A methionine near the start of a helix, with two serines just before it, marks the site where this antibody Fv meets acyl carrier protein. Everything said here about structures and binding comes from computer prediction, not measurement.

Target: MERAEIISQILAILEDVAEVSPEDVNENSVLMDDLDLSSMEILTIVADLEETFGLRIPEKELRNFVTIGDLVDYLAANAG

Starting Fv: VH: QVQLQQSGAELVKPGASVKLSCKASGYTITGDTVYWVKQRPGQGLEWIGEIRTYSGKTNFNEKFKSKATLTVDKSSSTAYMQLSSLTSEDSAVYYCTRIPARGYWGQGTLVTVSA VL: DIQMTQSPASLSVSVGETVTITCRASENVDRFLAWYQQKQGKSPQLLVYAASRLVDGVPSRFSGSGSGTQYSLKINSLQSEDFGSYYCQHYKDKPLTFGGGTKLEIK

Folding the sequences together gives this model.
Amino acid sequence: MERAEIISQILAILEDVAEVSPEDVNENSVLMDDLDLSSMEILTIVADLEETFGLRIPEKELRNFVTIGDLVDYLAANAG
Amino acid sequence: QVQLQQSGAELVKPGASVKLSCKASGYTITGDTVYWVKQRPGQGLEWIGEIRTYSGKTNFNEKFKSKATLTVDKSSSTAYMQLSSLTSEDSAVYYCTRIPARGYWGQGTLVTVSA
Amino acid sequence: DIQMTQSPASLSVSVGETVTITCRASENVDRFLAWYQQKQGKSPQLLVYAASRLVDGVPSRFSGSGSGTQYSLKINSLQSEDFGSYYCQHYKDKPLTFGGGTKLEIK
Repeated sequence: MERAEIISQILAILEDVAEVSPEDVNENSVLMDDLDLSSMEILTIVADLEETFGLRIPEKELRNFVTIGDLVDYLAANAG
Repeated sequence: QVQLQQSGAELVKPGASVKLSCKASGYTITGDTVYWVKQRPGQGLEWIGEIRTYSGKTNFNEKFKSKATLTVDKSSSTAYMQLSSLTSEDSAVYYCTRIPARGYWGQGTLVTVSA
Repeated sequence: DIQMTQSPASLSVSVGETVTITCRASENVDRFLAWYQQKQGKSPQLLVYAASRLVDGVPSRFSGSGSGTQYSLKINSLQSEDFGSYYCQHYKDKPLTFGGGTKLEIK
């Protein structure tokens, strides 16, 4: 899947969950501090991503998701 | 294995302050949130507040905003909660929990406020 | 603040039975809802997040469901290790609030 398409899917989920304008967000955006997401909200977003991309993200990987770029990198490597 | 080790039980007098600690071990984490929860004997759970380990930003339950101060020392992976102006209402077990993974909980710290 | 009303407050059941615990939010929490288990003398542990997602390692006899303001935790074929207290919690908005708890006792 193209990186741009992955970003688009992540932004759609974020807009629904966090009321974040897509134009204010990039790969360097920090999930907690820039997007004001709690750890529980991030878990919920990850669950939405698993459903969207048809995969299960191992618990050990969740601790590595600090920025949007971290999510994109993981999905690009694992979702096909 | 991830562990949250909380500081030992405290017996304190009314009006005093106490500083509780919550040390993470078993992994290095960047960008998580430490939550603090109060449980009085035989009662349910109350969310006190949270601190974000990257920025130090805090959010509090209004009930605890003047009672609790939250800090973090990133170099030691330790979060702290200071409770001030203690009264008998503050006698409880205090838990820390760190999420991004599995919602790990500390073992709890008993605080007893007695004259 | 969003209030969580949890029922029942206590329940006595036998091993093998199916139980359902409910939680009502005073406002829409839009599946930002967690369930915790607290065994006697232990700290709480997360069972369910996002209303229906089981934490890795939680037995499949547990299931969460619901949307909007109405949520449930179901335990199929109750086991002896399942007794203890259960709490719902929303994380839609601050402050985070817990339900009053359900004490699950073995009959």

Numbering runs sequentially along each chain, not by an antibody scheme. Antibody residues are labelled heavy or light, and unlabelled residues belong to the target. Each mutant is built on, and compared with, the best design so far, called the template.

## Mutant 1

Q: Heavy T33, in CDR-H1, hydrogen-bonds through its backbone to target S39. What does T33S do?

A: It is expected to help, and becomes the template. The serine only grazes M32 and S39, and the hydrogen bond is absent, so the contacts leave the gain unexplained.

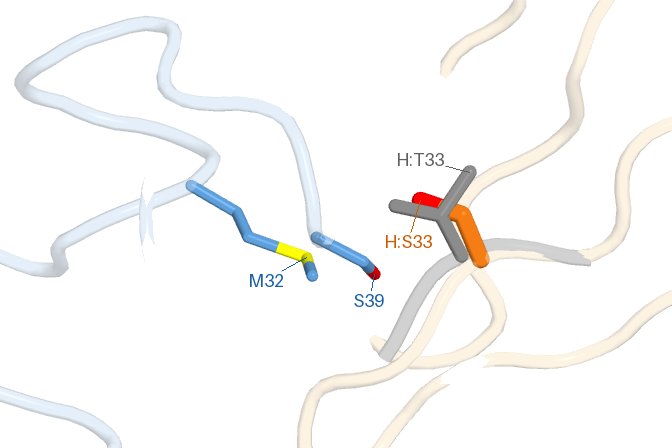
Heavy T33S beside M32 and S39, with the old side chain gray, the new one orange and the target's residues blue. In every panel, a dashed line is a polar contact in that particular model; the text counts only contacts that most of the models share.

## Mutant 2

Q: Heavy D32, next along the loop, just brushes target M32. How does D32I fare?

A: It ranks lower and is dropped. Isoleucine makes only glancing contact with M32, S39 and R63, although heavy S33 gains hydrogen bonds to S39. A hydrophobic side chain with so little to pack against may be a poor trade for aspartate.

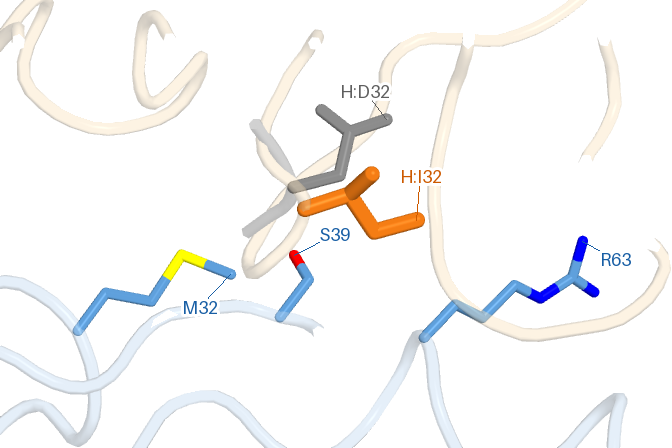
Heavy D32I with target M32, S39 and R63.

## Mutant 3

Q: Heavy D32 still brushes M32. In CDR-L2, light A50 rests on T44, while light R53 lies against A47 and R56 and forms a salt bridge with E50. What comes of heavy D32V with light A50K/R53L?

A: The combination is predicted to be damaging, so the template stays. Valine grazes M32 and S39, lysine keeps the T44 contact, and leucine hardly reaches A47. The E50 bridge disappears, as does one from light R31 to D48. Losing these charge pairs plausibly matters, but no single mutation can be blamed.

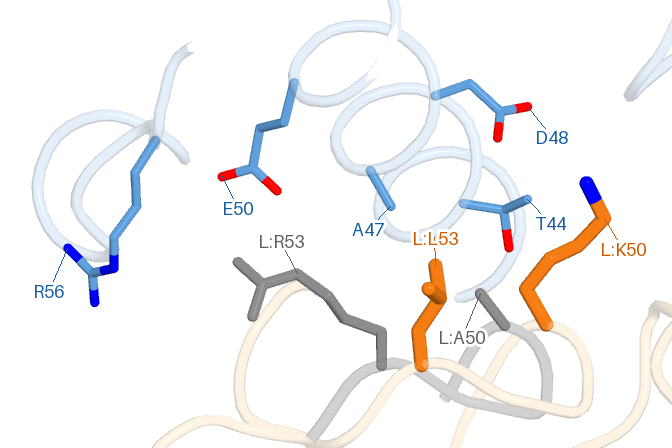
Light A50K/R53L with target T44, A47, D48, E50 and R56.

## Mutant 4

Q: Light F32, in CDR-L1, sits against target V17 and T44. What is the effect of F32L?

A: The mutant is more likely to bind, by the model, and is carried forward. Leucine holds T44 but gives up V17, and heavy S33 gains a hydrogen bond to S39. A smaller aliphatic group may fit against the helix more easily than a rigid ring.

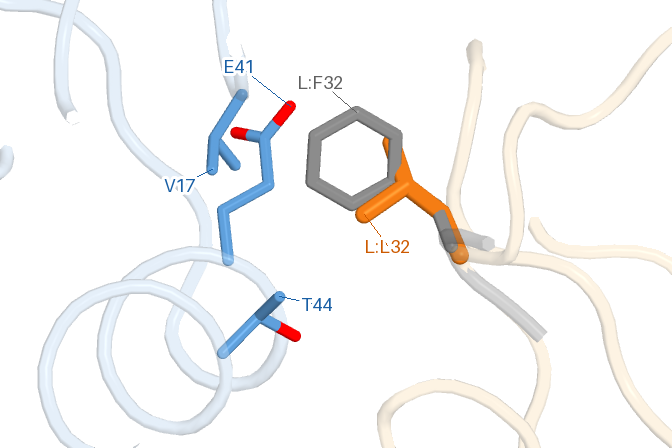
Light F32L with target V17, E41 and T44.

## Mutant 5

Q: Heavy S55, in CDR-H2, hydrogen-bonds to target D33. How does S55H compare?

A: It is inferior by the score and is not kept. Histidine lies against D33 and bonds to it through the backbone, while heavy Y54 picks up V30 and V66. These added contacts give no clear reason for the decline.

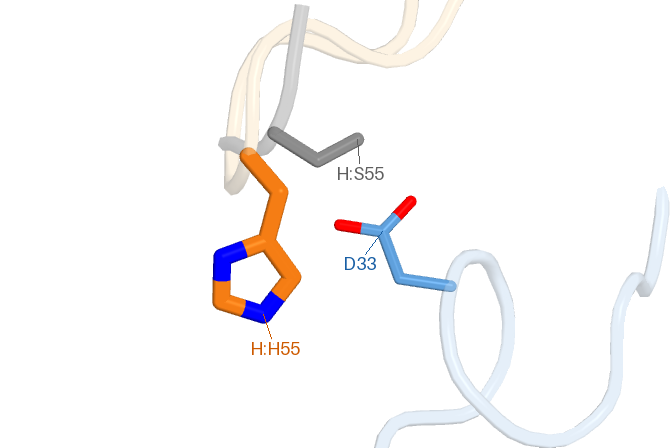
Heavy S55H beside target D33.

## Mutant 6

Q: Light D30, in CDR-L1, has no lasting contact with the target. What follows from D30N?

A: The mutation is predicted to be advantageous and joins the template. Asparagine hydrogen-bonds to the backbone of D16. Its amide can donate a hydrogen bond where a carboxylate cannot, and removing a negative charge probably suits this acidic patch.

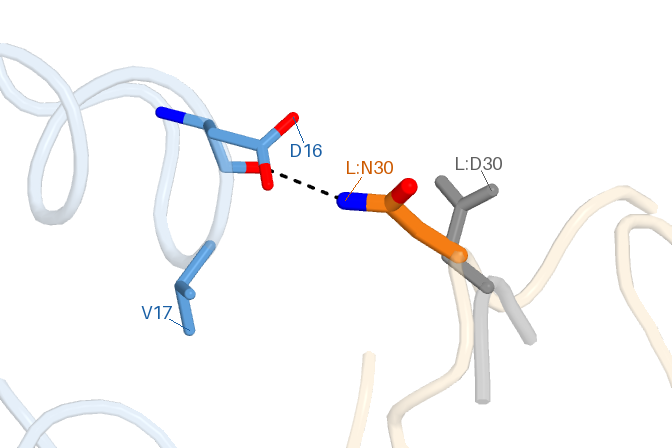
Light D30N with target D16 and V17.

## Mutant 7

Q: Heavy P100, in CDR-H3, is in faint contact with target L62. What happens with P100L?

A: It is predicted to be tolerated, with no real gain, so proline stays. Leucine settles against S39, I42 and L43, and heavy D32 and S33 hydrogen-bond to S39. The extra packing may be offset by losing proline's restraint on the loop.

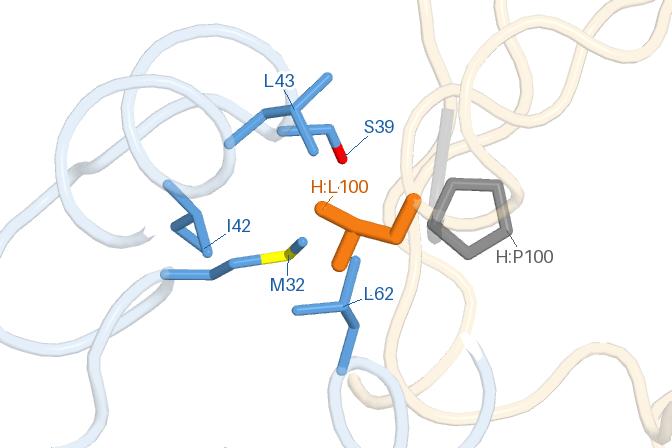
Heavy P100L with target M32, S39, I42, L43 and L62.

## Mutant 8

Q: Light Y91, in CDR-L3, covers M40 and E41 and hydrogen-bonds to T44. Where does Y91G rank?

A: It ranks about level, and the template is unchanged. Glycine loses those contacts, but its backbone hydrogen-bonds to S38. Despite its many contacts, the tyrosine appears to contribute little overall.

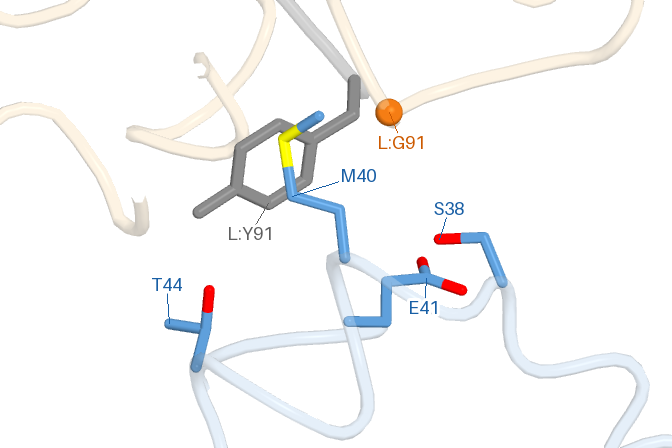
Light Y91G with target S38, M40, E41 and T44.

## Mutant 9

Q: In the current template, heavy D32 skims M32 and S39. What does D32I do in this setting?

A: It is expected to hurt and is discarded. Isoleucine skims the same two residues, while the M40 contact passes from heavy I99 to heavy P100. The contacts say little about why, but again a hydrophobic replacement finds no real packing.

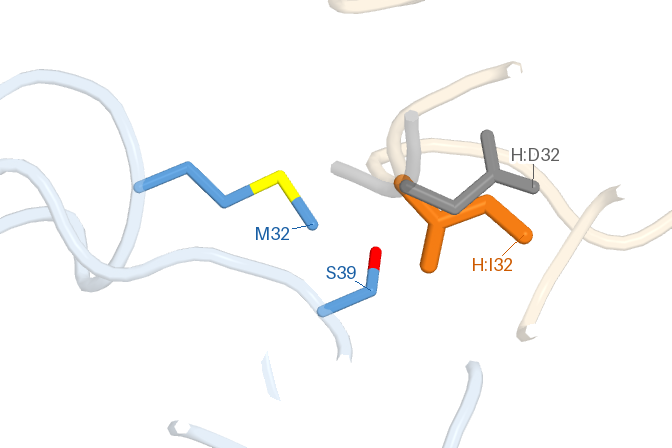
Heavy D32I with target M32 and S39.

## Mutant 10

Q: Heavy G31, in CDR-H1, has no consistent target contact. Heavy I99 lies on S39 and M40, and heavy P100 grazes L62. How does heavy G31H/I99L/P100L perform?

A: It ranks higher, and all three mutations enter the template. Heavy H31 reaches V66, heavy L99 rests on M40, and heavy L100 covers I42 and L43. Heavy D32 also hydrogen-bonds to S39. Broader coverage of nonpolar surface is a likely reason. P100L alone was neutral, so the gain seems to need at least one of its partners, though which is unknown.

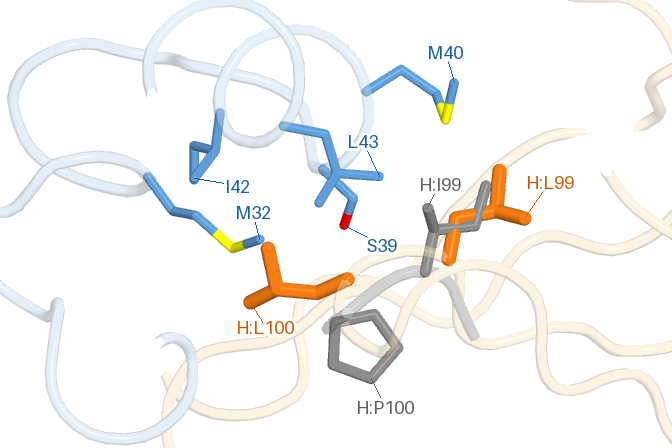
Heavy I99L/P100L with target M32, S39, M40, I42 and L43.

## Mutant 11

Q: Light L32 rests on target T44. What is the result of L32F?

A: Restoring phenylalanine makes the design less likely to bind, by the model, so leucine remains. The ring regains V17, but light L46 loses M40 and light Y91 loses its packing with E41. The larger group may disturb how its neighbors sit, in keeping with mutant 4.

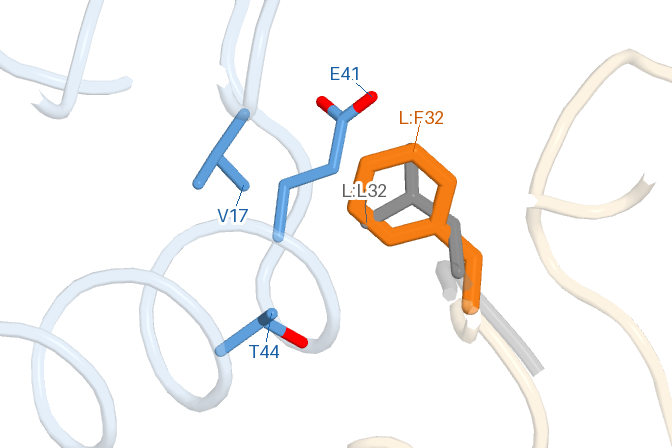
Light L32F with target V17, E41 and T44.

## Mutant 12

Q: Heavy D32 now hydrogen-bonds to target S39. How does D32R turn out?

A: It is predicted to be severely damaging and is rejected. Arginine loses the bond and only brushes M32 and L62. The target is acidic overall, but this spot seems to favor a short hydrogen-bond acceptor, and the long cation finds no acidic partner.

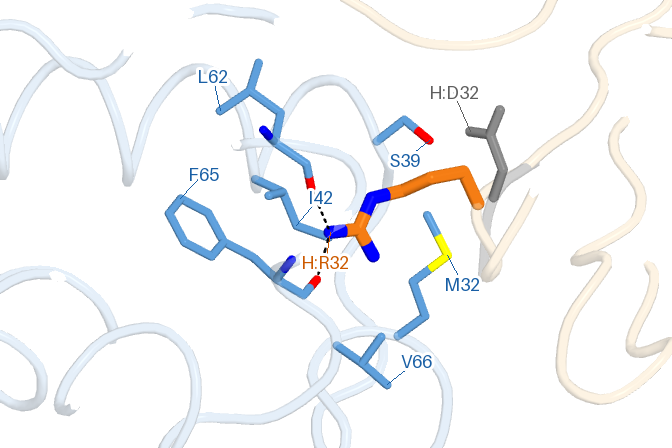
Heavy D32R with target M32, S39, I42, L62, F65 and V66.

## Mutant 13

Q: Light Y91 still lies over M40 and E41 and bonds to T44. What does Y91G do alongside the altered heavy loops?

A: The ranking hardly moves, and tyrosine is retained. Glycine makes only slight contact with S38, M40 and E41. Heavy L99 adds packing on S39 and L43, and light N30 bonds to the backbone of V17, so neighbors may be compensating.

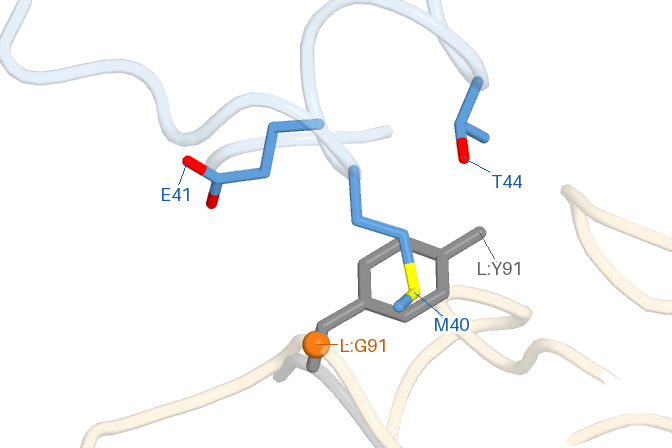
Light Y91G with target M40, E41 and T44.

## Mutant 14

Q: Heavy A101, in CDR-H3, scarcely meets target E59. What does A101D change?

A: It is expected to make little difference and is not adopted. Aspartate brings a like charge near E59, while heavy L100 adds contact with S39. Perhaps water weakens the repulsion at this loosely engaged position.

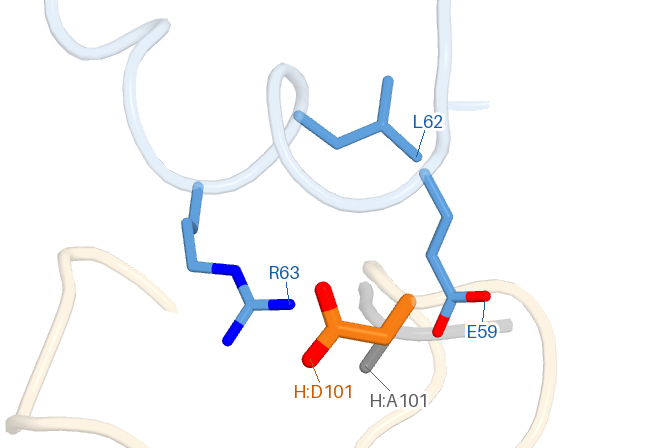
Heavy A101D with target E59, L62 and R63.

## Mutant 15

Q: Heavy S55 hydrogen-bonds to D33, light Y49 in the framework lies on M40 and L43, and light D56 in CDR-L2 forms a salt bridge with R56. What about heavy S55F with light Y49F/D56S?

A: Together they are roughly equal to the template by the score, and none is kept. Heavy F55 leans on D33, light F49 covers L43, T44 and A47, and light S56 only grazes R56. New packing may balance the lost polar bonds, but the individual effects cannot be separated.

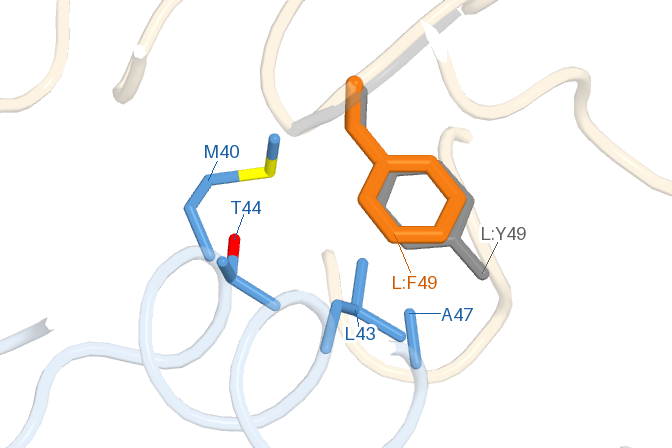
Light Y49F with target M40, L43, T44 and A47.

## The final design

The best design is mutant 10, carrying heavy G31H/T33S/I99L/P100L and light D30N/F32L. It ranks far higher than the starting Fv, and its interface is predicted with confidence.

Final Fv: VH: QVQLQQSGAELVKPGASVKLSCKASGYTITHDSVYWVKQRPGQGLEWIGEIRTYSGKTNFNEKFKSKATLTVDKSSSTAYMQLSSLTSEDSAVYYCTRLLARGYWGQGTLVTVSA VL: DIQMTQSPASLSVSVGETVTITCRASENVNRLLAWYQQKQGKSPQLLVYAASRLVDGVPSRFSGSGSGTQYSLKINSLQSEDFGSYYCQHYKDKPLTFGGGTKLEIK

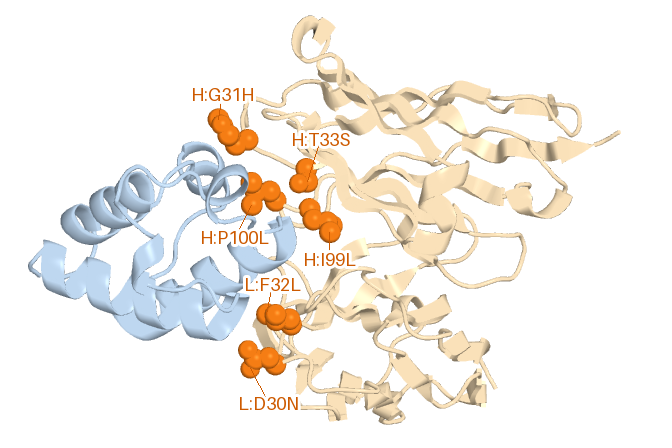
The final complex, with the target pale blue, the antibody pale orange and the side chains that differ from the start as orange spheres.

## What the target wants

The predictions favor hydrophobic cover for the helix bearing M40, I42, L43 and T44. Heavy L99 and L100 and light L46, Y49 and L32 provide it, with leucine preferred to phenylalanine at light 32. Heavy H31 extends the packing to V66. Light Y91 also touches the helix but appears dispensable.

Around this core, they favor well-placed polar groups: aspartate at heavy 32 for S39, serine over threonine at heavy 33, and asparagine at light 30 for the D16 backbone. Basic residues meet the acidic rim, with heavy R52 and K57 at D36, light R31 at D16 and D48, light R53 at E50 and light K92 at E19, although none is tested alone.

The predictions argue against isoleucine and especially arginine at heavy 32, and against histidine at heavy 55. Extra contacts alone do not reliably improve predicted binding.